# Antibody Fv mutations against a Mucilaginibacter HPt domain

The target was a histidine-containing phosphotransfer (HPt) domain protein from an unclassified Mucilaginibacter.

Target sequence: MNANKPYDLTTIYAISDNNPEFLEKLLLVFTDAVSADIISLKAAANDNNWPEVGQLAHKIKPSLSHFGITSLTDVIRGLEHNSGTDSAYLKAMVNQLDNVMGNVLMGLKEEFPAVFK

Starting Fv, with heavy (HC) and light (LC) chains each numbered sequentially: VH: EVQLQESGPSLVKPSQTLSLTCSVTGDSVEYNLWSWIRKFPGNKLEYMGYILSEDFIDYHPSLKSRISITRDTSKNQYYLQLNSVTTEDTATYYCASHMGRVWGAGTTVTVSS VL: DIVLTQSPATLSVTPGDSVSLSCRASQSVSRNLHWYQQKSHESPRLLIKYANQLMSGIPSRFSGSGSGTDFTLSINSVETEDFGMYFCQQLYSSPWTFGGGTKLEIK

The predicted pose of the binder on its target:
Amino acid sequence: MNANKPYDLTTIYAISDNNPEFLEKLLLVFTDAVSADIISLKAAANDNNWPEVGQLAHKIKPSLSHFGITSLTDVIRGLEHNSGTDSAYLKAMVNQLDNVMGNVLMGLKEEFPAVFK
Amino acid sequence: EVQLQESGPSLVKPSQTLSLTCSVTGDSVEYNLWSWIRKFPGNKLEYMGYILSEDFIDYHPSLKSRISITRDTSKNQYYLQLNSVTTEDTATYYCASHMGRVWGAGTTVTVSS
Amino acid sequence: DIVLTQSPATLSVTPGDSVSLSCRASQSVSRNLHWYQQKSHESPRLLIKYANQLMSGIPSRFSGSGSGTDFTLSINSVETEDFGMYFCQQLYSSPWTFGGGTKLEIK
Repeated sequence: MNANKPYDLTTIYAISDNNPEFLEKLLLVFTDAVSADIISLKAAANDNNWPEVGQLAHKIKPSLSHFGITSLTDVIRGLEHNSGTDSAYLKAMVNQLDNVMGNVLMGLKEEFPAVFK
Repeated sequence: EVQLQESGPSLVKPSQTLSLTCSVTGDSVEYNLWSWIRKFPGNKLEYMGYILSEDFIDYHPSLKSRISITRDTSKNQYYLQLNSVTTEDTATYYCASHMGRVWGAGTTVTVSS
Repeated sequence: DIVLTQSPATLSVTPGDSVSLSCRASQSVSRNLHWYQQKSHESPRLLIKYANQLMSGIPSRFSGSGSGTDFTLSINSVETEDFGMYFCQQLYSSPWTFGGGTKLEIK
């Protein structure tokens, strides 16, 4: 595996157990759902709705784990448990989440061009 | 070693909701695929559905209007809820994971007046 | 839904016989077919995944073959512990469906 990849699909391959139809479903459903949740999370952050940001971060967290996106482990925890944290710092964490996930999606499209068209 | 154990009522009246719990040890319910499968009298197996995450749940189409599969990661459990049961829902219910490598012991549920 | 038809419905044999159990899919499922054994009062046990991959701890007298629509579970020299129900399951397309089963019983 490439050590520079922003994801690690070991868990995804184990879950799919080499079932190509199920692997395709996992890739599509998770990336679509996470993309939608990140859009909602960014909107909530722009409105300074930090309780909603926390709920959305909690919702996204299992997908990050399944896709081995370990660079965001502290970011997603900090967004989930955001009470007492400066809003400018939280908005910077939202940007980091968005940037890393953009790289993840681009990498998945490259590795699985038939799945993502 | 991963172990699954079903719990819930053995008798449910028609039109009520069947609620079952699967308790998981040896693995986290937060990861992997966790499913419910039932075996009818007459040895017919039906894959009812599974949960991988709150964003990734799949149900058998014939059950879609009345089934719910949920999980509680803090208790390491996942659940089956089947609404509006009839006598045709009488079956042995299994929790299962890892694409059928691990099964619970099963719990027999009778739907009767 | 993909229908899996297992035949025969019942197979009566003497210990030591070799048998073949059939599973036929209504459309291709590639190699995404599992075989399970279920003995009386037990949970199903996965014997073979992906048509021909024998699970760890399953005796070598069990084997599987086939792809596409026609699949076979073979038991070479049946032992008394092998009697029970056998099910195939496809995992190619949702909903994942099971066959109706074959009962292997003592003659």

All structures and binding effects described here, however plausible, were predicted rather than measured.

## Round 1

HC Y31F, HC D58E and LC N32S were made together. HC Tyr31 had rested on target Ser65 and His66, HC Asp58 had formed a salt bridge with target Lys25, and LC Asn32 had hydrogen-bonded to target Asn19. The variant ranked lower than the starting design. Its placement was uncertain, though disturbed polar contacts may have contributed.

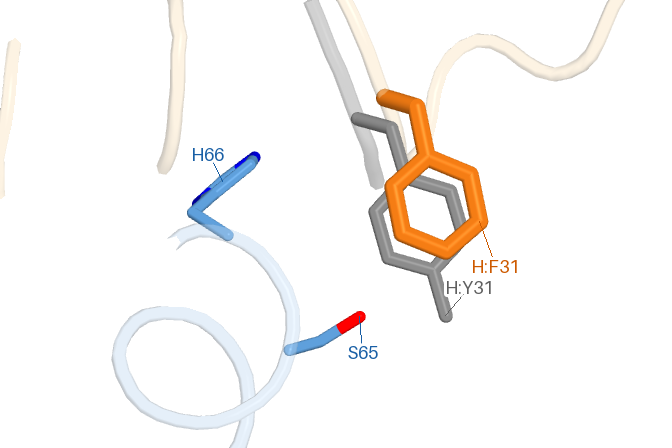
HC Y31F by target Ser65 and His66, with the old side chain gray, the new one orange and target residues blue. Throughout, dashed lines are the polar contacts of just the one model drawn; the description keeps to bonds found in a majority of the models.

## Round 2

HC M99F was paired with LC W96F. HC Met99 had only grazed the target around Asp17 and Phe22, while LC Trp96 had packed against Phe22. The pair was predicted to weaken binding. No reliable pose emerged to show why.

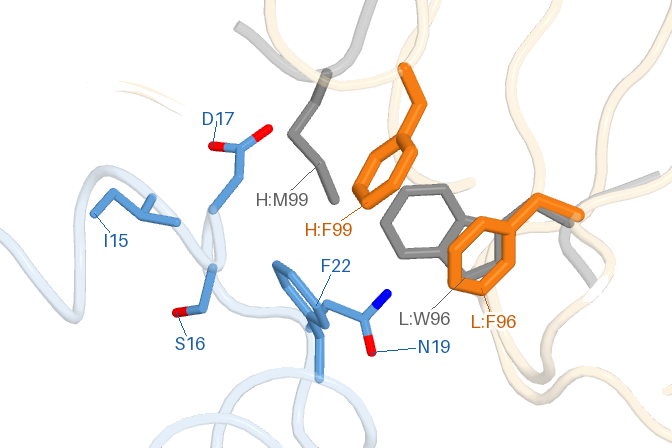
HC M99F and LC W96F, overlaid on the earlier pose, near target Asp17 and Phe22.

## Round 3

HC F56V shortened a side chain that had covered target Phe22, Lys25, Leu26, Val29 and Phe30. It was computed to be unfavorable. The pose was unresolved, but valine probably left too much of this largely hydrophobic patch uncovered in the starting background.

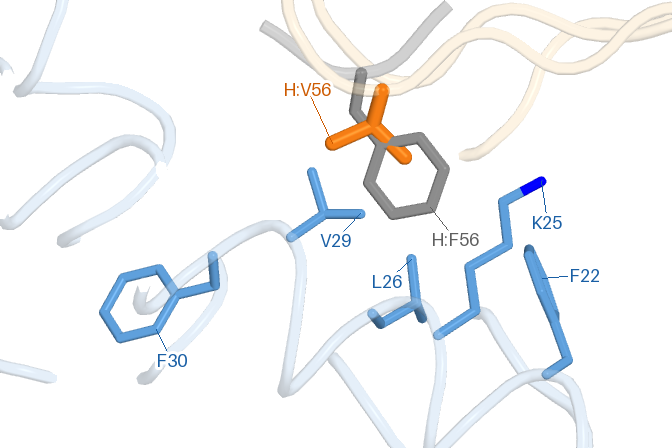
HC F56V with target Phe22, Lys25, Leu26, Val29 and Phe30.

## Round 4

This round combined HC Y50N, LC L91F and LC Y92L. HC Tyr50 had packed on target Phe22 and hydrogen-bonded to Lys25, the LC Leu91 backbone had bonded to target Asn19, and LC Tyr92 had lain against target Glu21. The set was predicted to diminish binding. Without a dependable pose, the cause remained unclear.

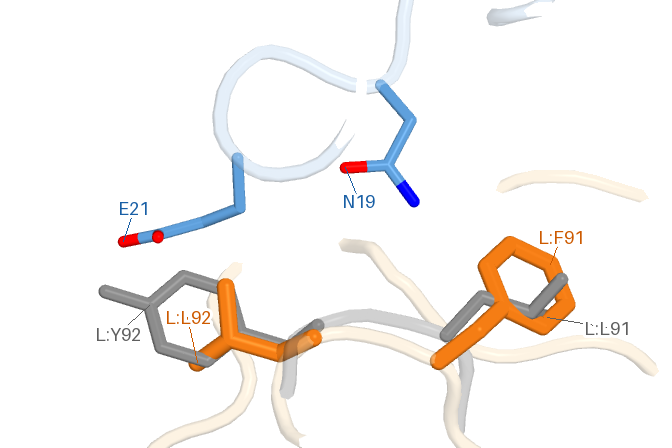
LC L91F and Y92L, overlaid on the earlier pose, beside target Asn19 and Glu21.

## Round 5

HC D55Y replaced a CDR-H2 aspartate that had touched target Ala33 and paired with Lys59, but also sat near the like-charged Asp37. The mutation was predicted to strengthen binding and gave a new working design. The tyrosine packed against target Ala33, Val34, Asp37, Lys59 and Ile60 and hydrogen-bonded to Asp37. Broader packing and relief of repulsion probably outweighed the loss of its salt bridge and of another between LC Lys49 and target Asp17.

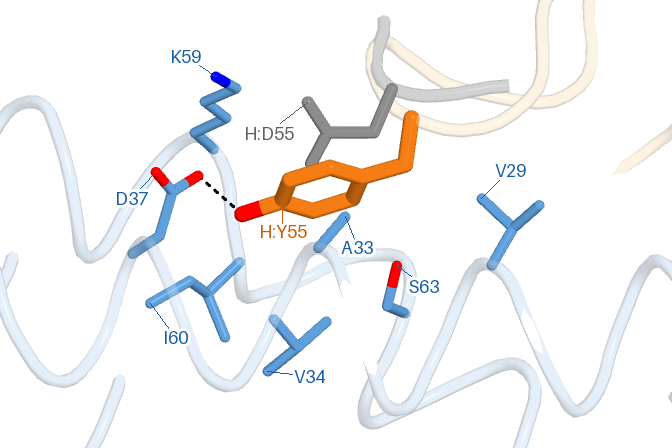
HC D55Y among target Ala33, Val34, Asp37, Lys59 and Ile60.

## Round 6

HC S53D and HC M99F came next. HC Ser53 had brushed target Ser63 and His66, and HC Met99 had by then settled on target Asp17. The variant ranked higher, and both mutations were kept. HC Asp53 hydrogen-bonded to target Ser63 and His66, HC Phe99 covered target Ser16, Asp17 and Phe22, and LC Lys49 regained its salt bridge. Either the longer polar reach or the wider aromatic surface could have helped.

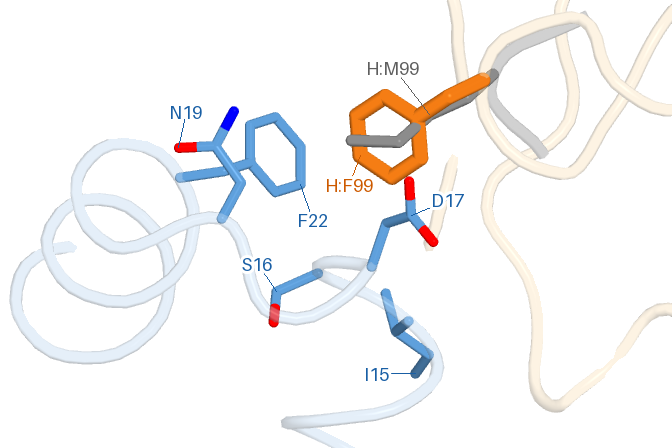
HC M99F against target Ser16, Asp17 and Phe22.

## Round 7

LC K49N altered the framework lysine that paired with target Asp17. It was predicted to be damaging. The shorter, neutral asparagine scarcely reached Asp17, suggesting that the charge pair mattered.

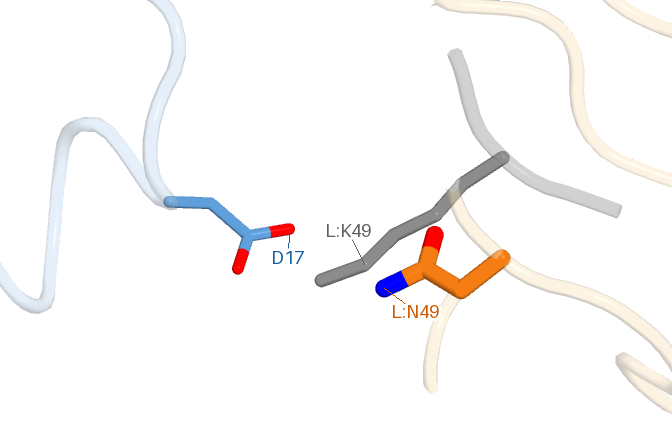
LC K49N opposite target Asp17.

## Round 8

HC Y31D exchanged the CDR-H1 ring lying on target His66 for a small acid. The change was computed to be favorable and joined the working design. The aspartate made only glancing contact with target Ile15, Ser65 and His66, which did not explain the gain.

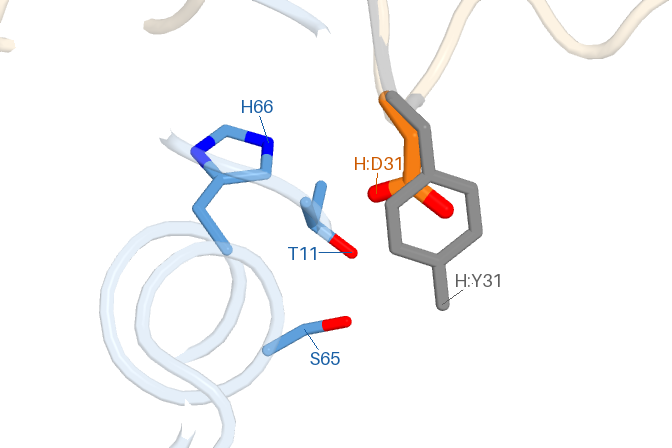
HC Y31D near target Thr11, Ser65 and His66.

## Round 9

HC L33Y, D53E and F56Y enlarged three side chains. HC Leu33 had touched target Phe22, HC Asp53 had bonded to target Ser63 and His66, and HC Phe56 had covered target Phe22, Lys25, Leu26 and Val29. The variant ranked far lower. HC Tyr33 added target Ile15 and HC Glu53 kept both hydrogen bonds, while HC Tyr56 bonded to the target Leu26 backbone but left Phe22 and Lys25. Neighboring contacts also slipped, so the combined bulk may have disturbed the fit.

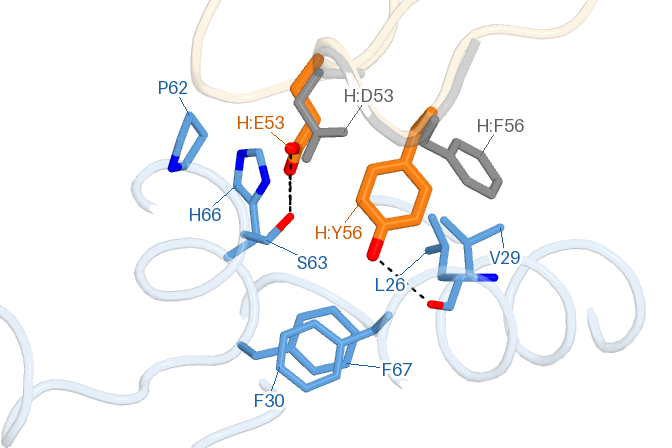
HC F56Y and D53E with target Leu26, Val29, Ser63 and His66.

## Round 10

HC F56V, HC H98I and LC W96F were introduced together. HC Phe56 had spanned target Phe22, Lys25, Leu26 and Val29, HC His98 had made no stable contact, and LC Trp96 had rested on target Phe22. The combination was predicted to boost binding and became the working design.

HC Val56 retained target Leu26 and Val29, HC Ile98 reached target Phe22, and LC Phe96 touched target Glu21 and Phe22. HC Tyr55 also extended to target Val29. Such packing may have compensated for the small valine, which had been unfavorable alone in round 3, although no mutation could be credited individually.

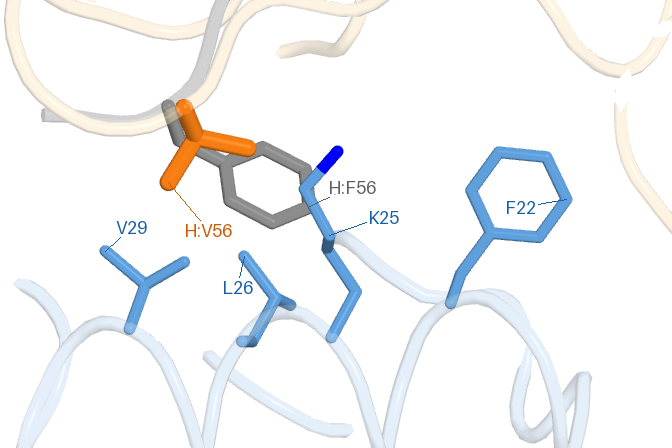
HC F56V beside target Phe22, Lys25, Leu26 and Val29.

## Round 11

HC Y50Q and L52Y changed CDR-H2 residues that had packed on target Phe22 and on target Ile15 and His66, respectively. Predicted binding was greatly weakened. No trustworthy pose resulted; lost aromatic packing at HC 50 and crowding at HC 52 were both possible causes.

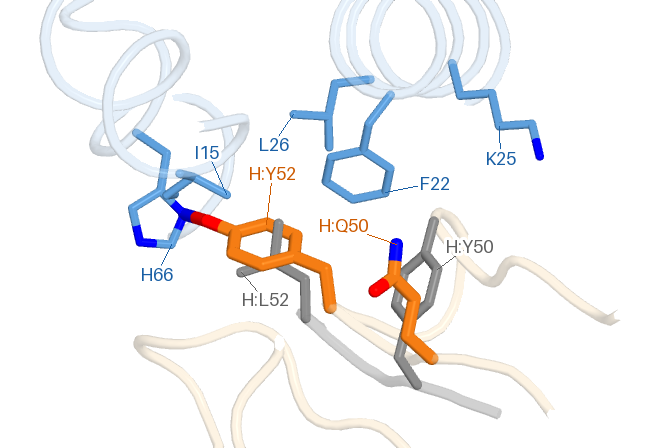
HC L52Y and Y50Q around target Ile15, Phe22 and His66.

## Round 12

HC D31S removed a charge in faint contact with target Ile15 and His66. It was predicted to be tolerated, ranking about level with the working design, and was not retained. Serine merely skimmed target Ile15, so the charge seemed dispensable.

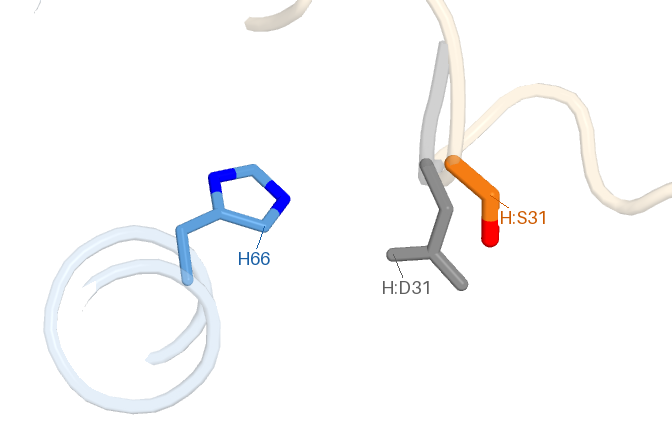
HC D31S near target His66.

## Round 13

LC Y50F, Y92E and F96E were tested jointly. LC Tyr50 had hydrogen-bonded to target Asp17 and packed on it and Asn19, LC Tyr92 had grazed target Glu21, and LC Phe96 had covered target Glu21 and Phe22. The set was computed to be strongly unfavorable. LC Phe50 kept only target Asn19, LC Glu92 stayed marginal, and LC Glu96 formed a salt bridge with target Lys25. That bridge apparently could not offset the lost hydrogen bonds and packing, or the added acids near target Glu21.

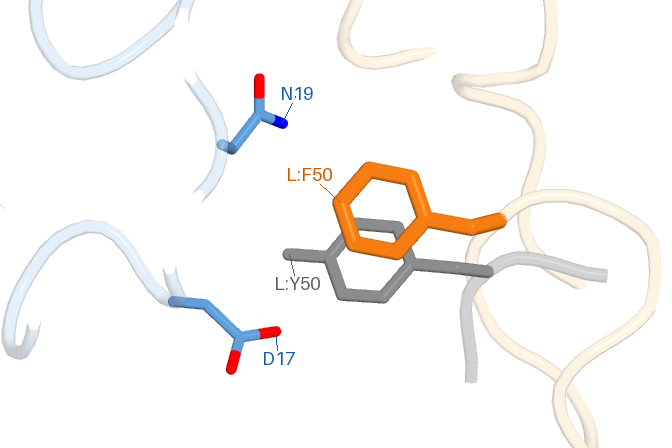
LC Y50F with target Asp17 and Asn19.

## Round 14

HC V56W substituted the valine resting on target Leu26 and Val29. Binding was predicted to diminish sharply. Tryptophan kept both contacts and added target Lys25, but HC Tyr55 lost target Val29. The site had once accommodated phenylalanine, but the larger indole probably crowded the repacked interface.

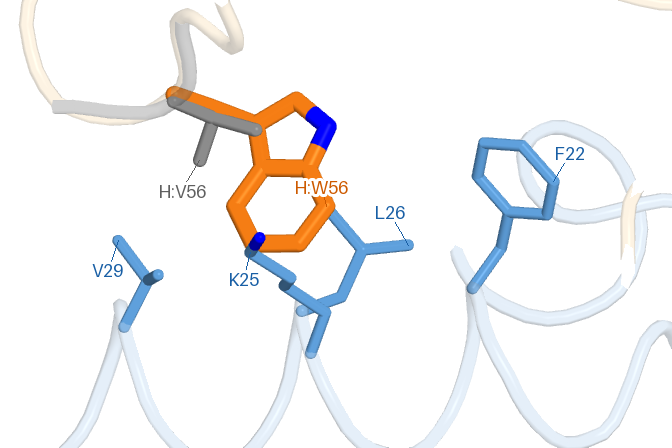
HC V56W against target Lys25, Leu26 and Val29.

## Round 15

HC D31Y restored the original residue where aspartate had lightly touched target Ile15 and His66. The ranking was essentially unchanged, and the aspartate stayed. Tyrosine packed on target Thr11 and His66 and hydrogen-bonded to Ser65, while LC contacts rearranged. The advantage seen in round 8 thus appeared to depend on the background.

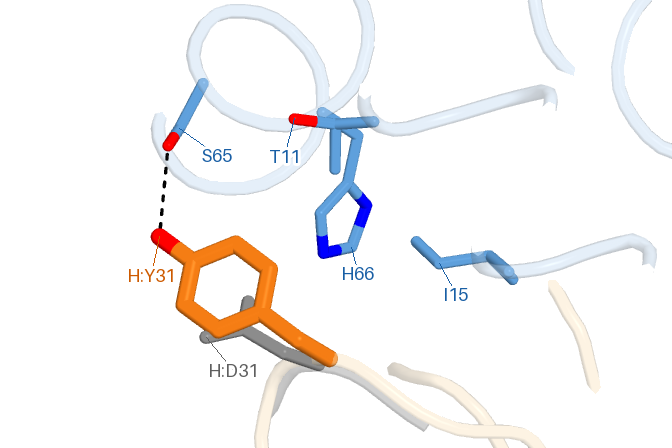
HC D31Y with target Thr11, Ile15, Ser65 and His66.

## The final design and the target's preferences

The round 10 design was the best overall and ranked far higher than the start, with a confidently modelled interface. It carried HC Y31D, S53D, D55Y, F56V, H98I and M99F, plus LC W96F.

Final sequence: VH: EVQLQESGPSLVKPSQTLSLTCSVTGDSVEDNLWSWIRKFPGNKLEYMGYILDEYVIDYHPSLKSRISITRDTSKNQYYLQLNSVTTEDTATYYCASIFGRVWGAGTTVTVSS VL: DIVLTQSPATLSVTPGDSVSLSCRASQSVSRNLHWYQQKSHESPRLLIKYANQLMSGIPSRFSGSGSGTDFTLSINSVETEDFGMYFCQQLYSSPFTFGGGTKLEIK

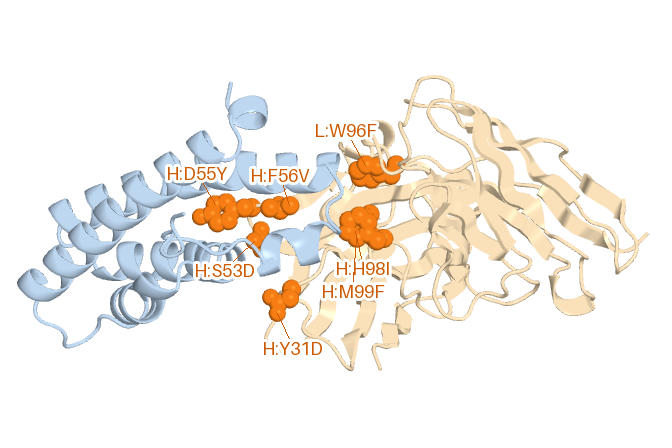
The final complex, with the target pale blue, the binder pale orange and mutated side chains as orange spheres.

The predictions favored surrounding target Phe22 with hydrophobic side chains, here HC Leu33, Tyr50, Ile98 and Phe99 and LC Leu91 and Phe96, with HC Leu52 covering target Ile15 and His66. At HC 55 they favored tyrosine, which could lie across target Val29, Ala33, Val34 and Lys59 while hydrogen-bonding to Asp37. HC 56 needed a hydrophobe sized to its surroundings: phenylalanine initially, with valine sufficing after repacking. Target Asp17 and Asn19 were best met by a positive charge at LC 49 and hydrogen-bonding groups at LC 50 and 32. HC 31 was permissive, accepting aspartate, serine or tyrosine in the final background.

The predictions argued against an acid beside target Asp37, tryptophan at HC 56 and loss of LC Lys49. Less directly, combined mutations cautioned against removing the HC Tyr50 ring or LC Tyr50 hydroxyl, enlarging several buried side chains at once, and trading packing on target Phe22 for a charge.